The target is a DUF4783 domain-containing protein from Bacteroidota.

Target sequence: MKNLIFLMFLVPAIAFANNQQNNPALEAISTALGAGDVNALSKYLADNVEISIQDKEQTYAKAKAMEVLKGFFDSNKPKAFAQVHKGQSRENSDQYCIGNLSATAGSYRVYLYLKVNGSNISIQEMRFDKE

Starting nanobody, numbered sequentially along the chain: QWQLVESGGGLVQAGGSLRLSCTASGFISSYFYVGWYRQTAGNEREWVALIIRHGIQDYADSVKGRFTISRDNAKNTVYLQMNSLKPEDTAVYYCTAERSTSGGSGTLGYWGQGTPVTVSS

Folding the sequences together gives this model.
Amino acid sequence: MKNLIFLMFLVPAIAFANNQQNNPALEAISTALGAGDVNALSKYLADNVEISIQDKEQTYAKAKAMEVLKGFFDSNKPKAFAQVHKGQSRENSDQYCIGNLSATAGSYRVYLYLKVNGSNISIQEMRFDKE
Amino acid sequence: QWQLVESGGGLVQAGGSLRLSCTASGFISSYFYVGWYRQTAGNEREWVALIIRHGIQDYADSVKGRFTISRDNAKNTVYLQMNSLKPEDTAVYYCTAERSTSGGSGTLGYWGQGTPVTVSS
């Protein structure tokens, strides 16, 4: 049996300096997350995207991923999404974002992994872990 | 029970090198990221470096070009190679990780006791 009461250690979100870069796709994704706007998110979903909600992880084709995200947002209506940490590989071939989603059912830590292919930026992985 | 164990701190002269290790009790590849923070007396913990499980490495400006984070999945260990050390790098260094799939908090849920590093001038 796991002794995983580490949830009781309340640590403020990782504090970083101000946002130093223009990233229109990540800003659009952040806005869509904060609004629960699955249609806006769909513009950035990869053809197959790994989604983990709490302990349930699966790879979905885009259309199914949209259904899964809609179900999640219907049950957890977002109030806000705040980026906590973000970065990119040296070649800018992939990017990540760690953020906090405030929702009606509570707060979630959100992890995003994105691939960059030319001007195309697509979400390869989304993770929602309740805080 | 998931645990992180830090090691490799010590006393070193300015310009020297140290390698810190962070060994996990579970699969290190299952964490979304592993990070290093450091803390001096009277100050908040300062982010130093992180590695995302997909391979992205990121560094605080103060250590770019001098520190390198790396991962050895076979040894279940993340390393922080610290070169060209300066007296201002003196701190207690902490490893932290967030679990990627196992329903844990996505926050800095694990902190070891830290490994002290002293860089003498």

All structures and binding effects here are computed rather than measured, so they may be mistaken.

## Round 1: Two asparagines in CDR3

S100N and Y110N leave predicted affinity about the same, so the starting nanobody remains the template, the design that receives the next mutations. Binder Ser100 only grazes the target's Arg127, and neither Tyr110 nor the new asparagines hold a lasting contact. There seems to be little to lose or gain, although the nanobody shifts.

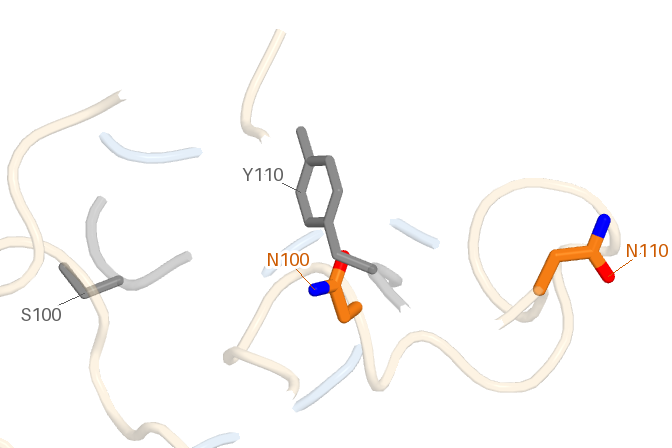
S100N and Y110N, with old side chains gray and new ones orange; target residues, blue elsewhere, are too distant to appear. Each close-up shows one of several predicted models, with close polar atoms joined by dashes; the text goes by what most predictions agree on, which may be fewer bonds.

## Round 2: Positions 107 and 108

With T107R and L108F in CDR3, the design ranks about level with the template, which stays. Binder Leu108 brushes the target's Arg109, but phenylalanine finds no stable partner in the shifted pose. Position 107 makes no consistent contact with either side chain.

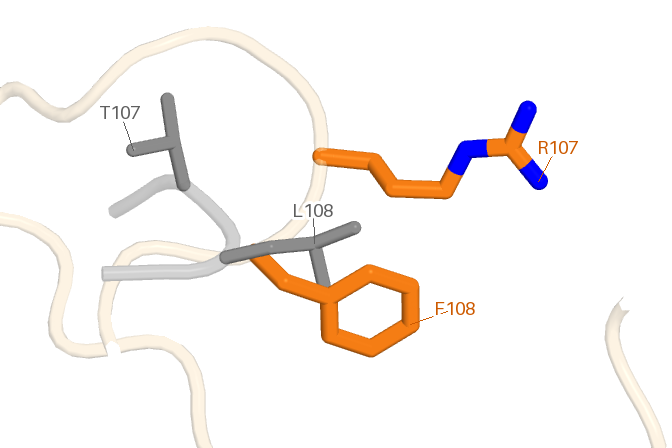
T107R and L108F, overlaid in the new pose, with no target residue in range.

## Round 3: Small polar residues at 32 and 54

F32N and H54S are expected to reduce affinity. In CDR1, Phe32 rests against the target's Ile98, Tyr111 and Arg127, whereas asparagine hydrogen-bonds to Arg127 and Asp129. In CDR2, serine loses His54's contacts with target Tyr113 and Glu125. The nanobody moves, and its Arg53 loses salt bridges to target Glu50 and Glu125. The new hydrogen bonds probably cannot repay all this.

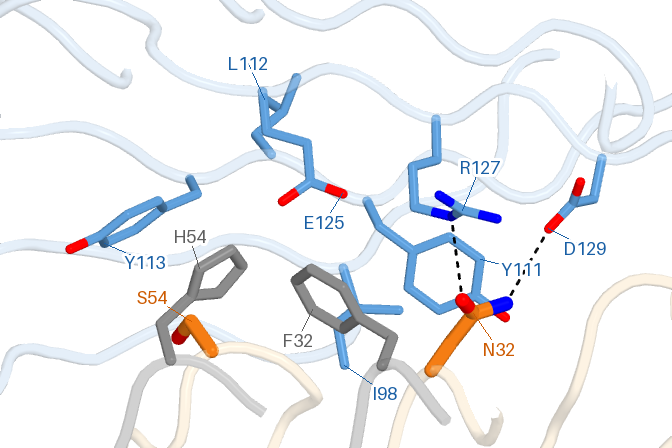
F32N and H54S among target residues including Tyr111, Tyr113, Glu125 and Arg127.

## Round 4: Hydrophobic swaps at 52 and 108

The variant carrying I52F and L108V ranks lower. In the template, binder Ile52 in CDR2 leans on the target's Tyr96, while binder Leu108 is peripheral. A phenyl ring may be too bulky at 52, but the variant has no reliable pose in which to check.

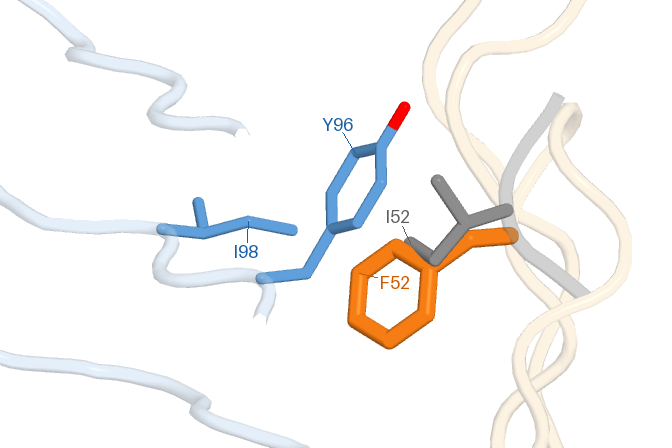
I52F beside target Tyr96 and Ile98.

## Round 5: Tyrosine at 32, aspartate at 100

Predicted affinity falls with F32Y and S100D. As the pose adjusts, binder Tyr32 keeps the target's Tyr111 and Arg127 but lets go of Ile98. Binder Asp100 gains a salt bridge to target Arg127, yet also approaches the target's acidic Asp55 and Glu57. Lost hydrophobic contact or charge repulsion could be responsible.

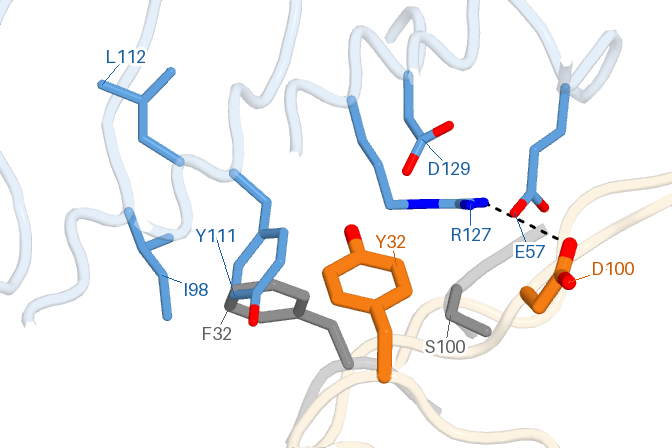
F32Y and S100D near target Glu57, Ile98, Tyr111 and Arg127.

## Round 6: Tryptophan at 32, aspartate at 50

F32W and L50D are expected to enhance affinity, and both enter the template. Binder Trp32 spreads across the target's Tyr96, Ile98, Tyr111 and Leu112 and hydrogen-bonds to Glu125, which phenylalanine's ring cannot do. In CDR2, Leu50 simply lies against target His85 and Tyr96, while aspartate hydrogen-bonds to both.

The pose shifts too: binder Tyr33 gains a hydrogen bond to target His85, and binder Asp58 trades its bond to target Tyr96 for one to the backbone of Gln88. Either mutation, or both, could drive the gain.

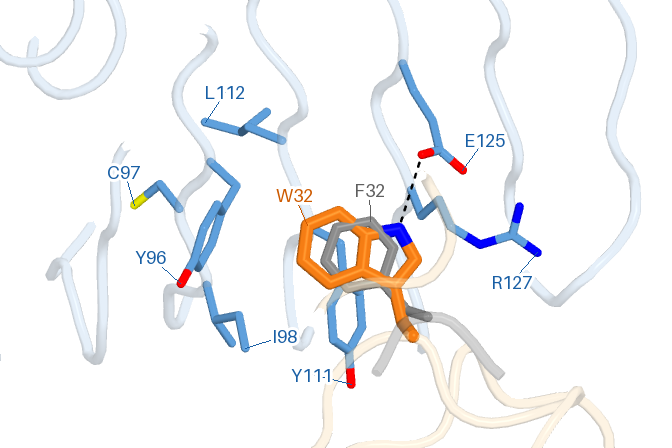
F32W with target residues including Tyr96, Ile98, Tyr111, Leu112 and Glu125.

## Round 7: Charges at 57 and 107

Adding Q57E and T107R gives a design that ranks higher and becomes the template. Binder Gln57 in CDR2 only skims the target's Gln88 and Ser89, but glutamate forms a salt bridge with target Arg90. Binder Arg107, unlike threonine, reaches the target, hydrogen-bonding to Tyr111 and lying along Arg109 despite their shared charge. T107R finds no partner in round 2, so its contacts seem to depend on the surrounding sequence.

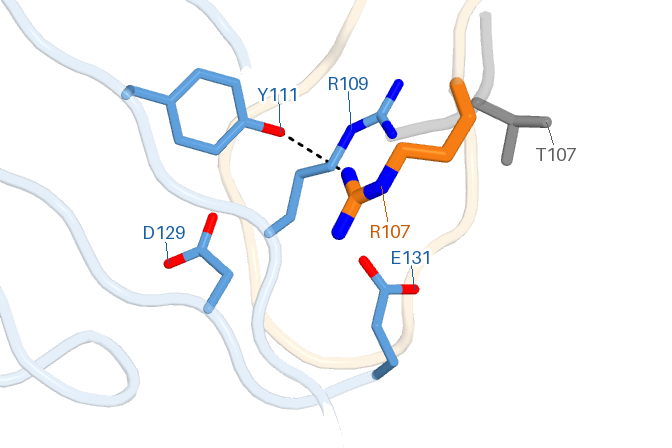
T107R with target Arg109, Tyr111, Asp129 and Glu131.

## Round 8: Tyrosine at 32, threonine at 52

W32Y with I52T ranks far worse. The pair replaces the binder's broad tryptophan ring and puts a smaller, polar residue where isoleucine meets target Tyr96. Lost hydrophobic contact is plausible, but no dependable pose emerges to confirm it.

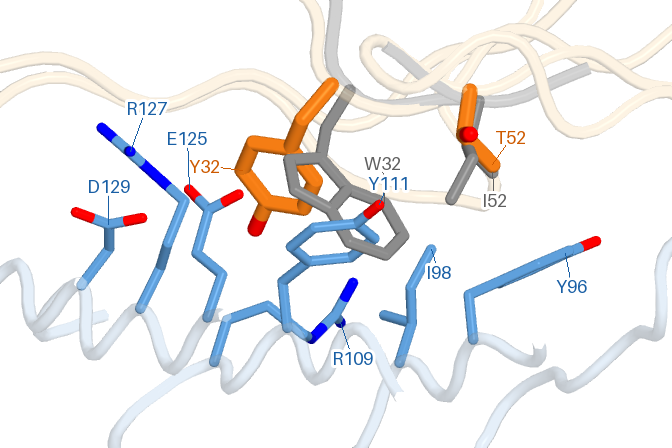
W32Y and I52T with target residues including Tyr96, Ile98, Tyr111 and Glu125.

## Round 9: Positions 56 and 58

Predicted affinity rises with I56H and D58E in CDR2, and both are carried forward. Binder His56 retains isoleucine's contacts with target Asp94 and Tyr113 and adds a hydrogen bond to the Asp94 backbone. Binder Glu58 gives up aspartate's bond to target Gln88 and settles against Ser89.

Elsewhere, binder Ile52 reaches target Tyr113, and the framework's Trp47 and Lys64 engage target Gln88 and Glu91, respectively. A better fit to this polar target loop may outweigh the lost bond between binder Asp50 and target His85.

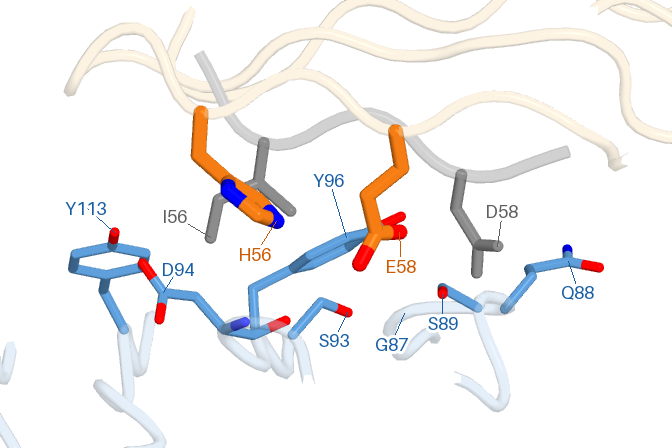
I56H and D58E beside target Gln88, Ser89, Asp94, Tyr96 and Tyr113.

## Round 10: Serine at 50, alanine at 52

D50S and I52A are expected to reduce affinity sharply. In the template, binder Asp50 hydrogen-bonds to target Tyr96, and binder Ile52 touches both that ring and target Tyr113. Shorter side chains probably leave these tyrosines poorly covered, though the variant's placement is too uncertain to tell.

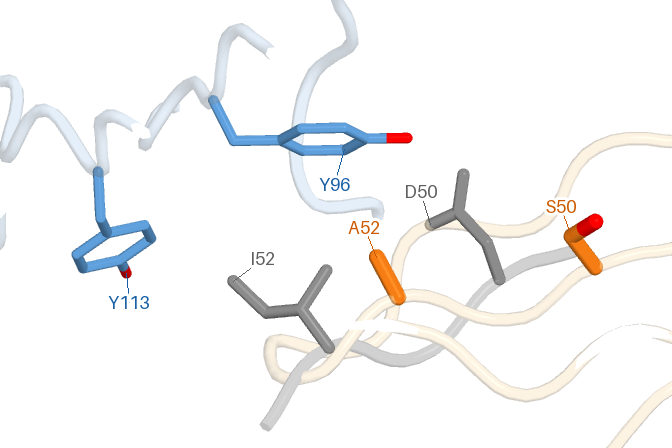
D50S and I52A with target Tyr96 and Tyr113.

## Round 11: Basic residues in CDR3

The combination of S100R and R107K ranks far lower. Binder Ser100 now sits against the target's Tyr111 and Arg127. Arginine there makes a backbone hydrogen bond to Arg127, but loses Tyr111 and brings positive charges together. Binder Lys107 drops arginine's contact with target Arg109. Repulsion and lost contact may both contribute.

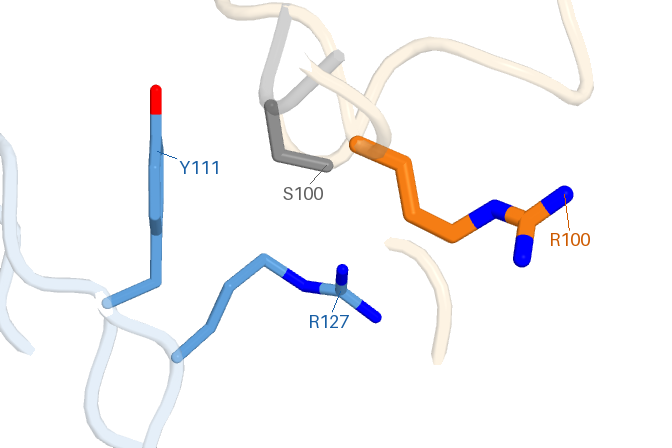
S100R next to target Tyr111 and Arg127.

## Round 12: Positions 99 and 107

Predicted affinity falls steeply with R99S and R107Y. Binder Ser99 preserves the backbone hydrogen bond to target Tyr111, and binder Tyr107 still meets target Arg109. Binder Ser100 slips off target Tyr111, but the contacts do not explain so large a drop.

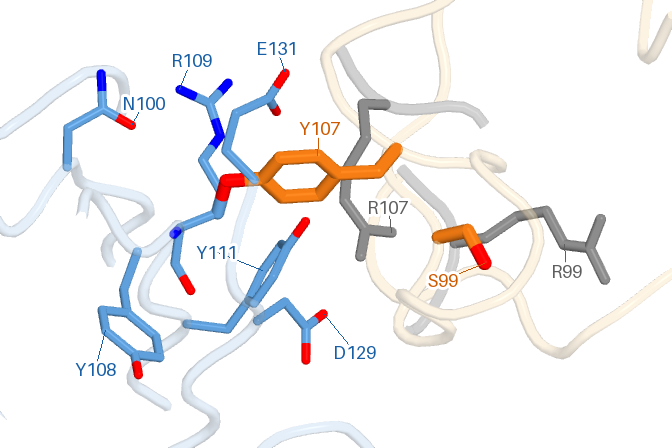
R99S and R107Y, overlaid in the new pose, near target Arg109, Tyr111, Asp129 and Glu131.

## Round 13: Phenylalanine at 33, leucine at 50

Together, Y33F and D50L rank much worse than the template. Binder Phe33 still touches the target's His85, Tyr96 and Ile98, but lacks the hydroxyl that bonds to His85. Binder Leu50 likewise stays against target Tyr96 without a hydrogen bond, and the pose moves. This patch appears to favor polar partners as well as close contact.

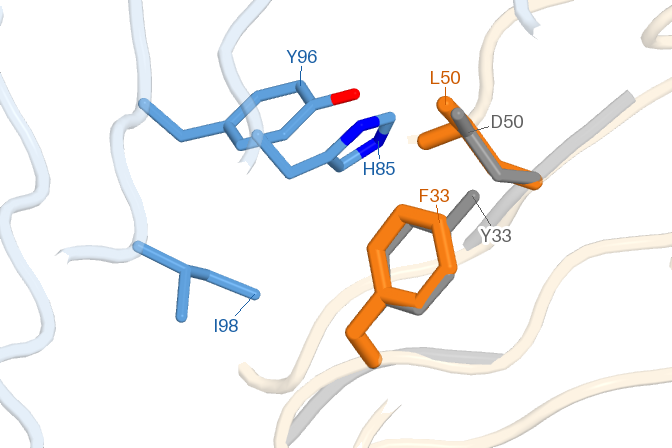
Y33F and D50L, overlaid in the new pose, with target His85, Tyr96 and Ile98.

## Round 14: Phenylalanine at 32, methionine at 54

W32F and H54M bring a large fall in predicted affinity. Binder Trp32 and His54 both hydrogen-bond to target Glu125, and neither replacement does. Phenylalanine also misses target Leu112, while methionine holds no lasting contact in the shifted pose. Leaving Glu125 without these partners is a likely cost.

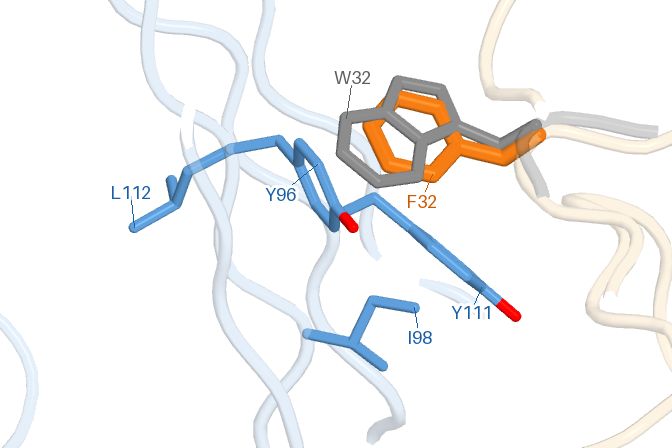
W32F, overlaid in the new pose, with target Tyr96, Ile98, Tyr111 and Leu112.

## Round 15: Isoleucine at 50, leucine at 52

With D50I and I52L, the design ranks far lower. Isoleucine cannot supply binder Asp50's hydrogen bond to target Tyr96, and leucine changes the shape facing target Tyr96 and Tyr113. Either could matter, but there is no trustworthy pose to judge from.

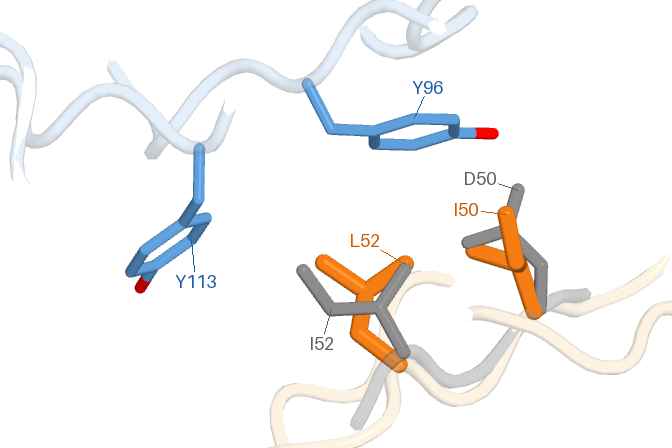
D50I and I52L, placed on the template's pose, with target Tyr96 and Tyr113.

## Round 16: Tyrosine at 32, aspartate at 98

W32Y and E98D are expected to reduce affinity greatly. In CDR3, Asp98 keeps glutamate's salt bridge to target Arg109 and hydrogen bond to target Tyr111. Of tryptophan's target partners, however, binder Tyr32 retains only Tyr111, and the nanobody shifts. That makes position 32 the likelier cause.

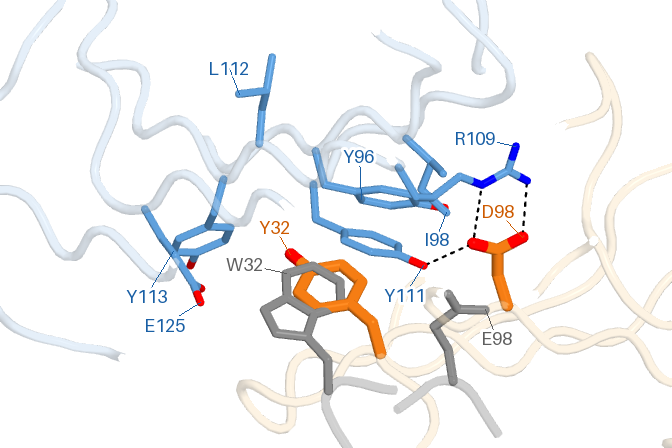
W32Y and E98D among target residues including Ile98, Arg109, Tyr111 and Glu125.

## Round 17: Tyrosine at 32, leucine at 50

Pairing W32Y with D50L ranks far worse. The nanobody adopts a different pose, in which its Tyr32 hydrogen-bonds to the target's Asp129 and Arg109 backbone instead of Glu125. Binder Leu50 hardly reaches target Tyr96. The new bonds apparently cannot replace the arrangement around the template's Trp32 and Asp50.

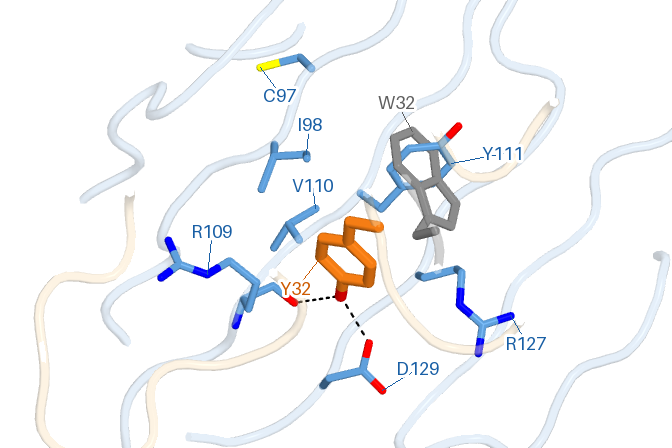
W32Y with target residues including Ile98, Arg109, Val110, Tyr111 and Asp129.

## Round 18: Leucine at 33, methionine at 107

Predicted affinity falls a long way with Y33L and R107M. Binder Leu33 keeps the target's Tyr96 and Ile98 but loses His85 altogether. Binder Met107 makes a backbone hydrogen bond to target Arg109 in place of arginine's close fit, and binder His56 loses its bond to target Asp94. Several of these losses may add up.

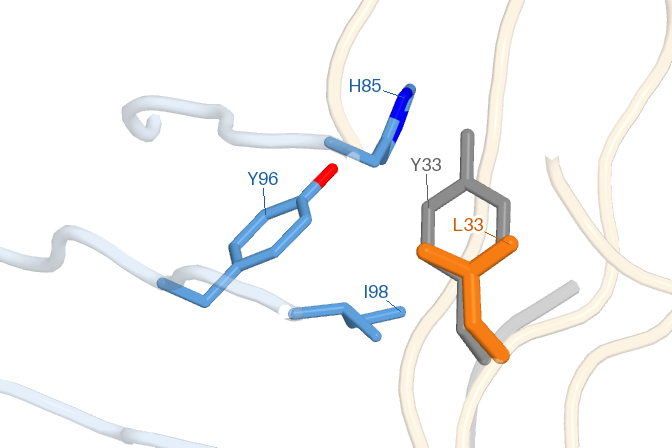
Y33L with target His85, Tyr96 and Ile98.

## What this target wants from a binder

The best design is the template from round 9. It carries F32W, L50D, I56H, Q57E, D58E and T107R, ranks far better than the start, and has a confidently predicted interface.

Final sequence: QWQLVESGGGLVQAGGSLRLSCTASGFISSYWYVGWYRQTAGNEREWVADIIRHGHEEYADSVKGRFTISRDNAKNTVYLQMNSLKPEDTAVYYCTAERSTSGGSGRLGYWGQGTPVTVSS

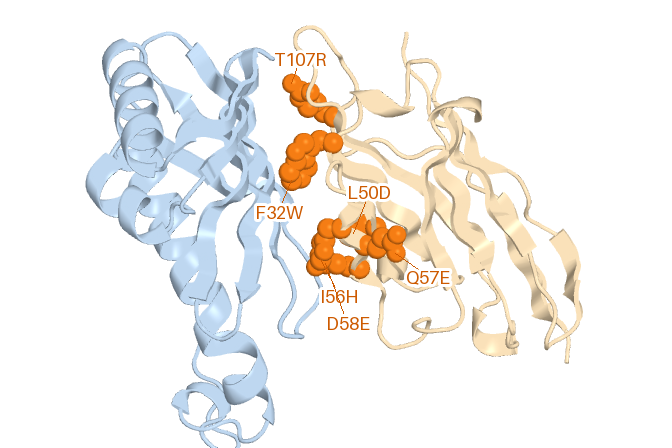
The final complex, with the target pale blue, the binder pale orange and the mutated side chains as orange spheres.

The predictions favor side chains that cover the target's strand residues Tyr96, Ile98, Tyr111 and Tyr113 while also making hydrogen bonds. In CDR1, that means tryptophan at 32, bonding to target Glu125, and tyrosine at 33, bonding to target His85. In CDR2, it means aspartate at 50 for target Tyr96 and histidines at 54 and 56 for target Glu125 and Asp94, with isoleucine at 52 adding hydrophobic contact.

Charged residues surround this core. Binder Arg53 pairs with the target's Glu50, Glu57 and Glu125, binder Glu98 with target Arg109, and binder Lys64 with target Glu91. The favored binder also has arginine at 107, a small neutral serine at 100, and glutamates at 57 and 58, although the salt bridge from 57 is absent from the final interface.

The predictions disfavor smaller rings at 32, losing the hydroxyl at 33, and replacing the binder's Asp50, His54 or Arg107. Variants with either charge at 100 rank lower, and every variant that alters Ile52 lacks a reliable pose. Because the mutations all come in pairs, these preferences for single positions remain inferences.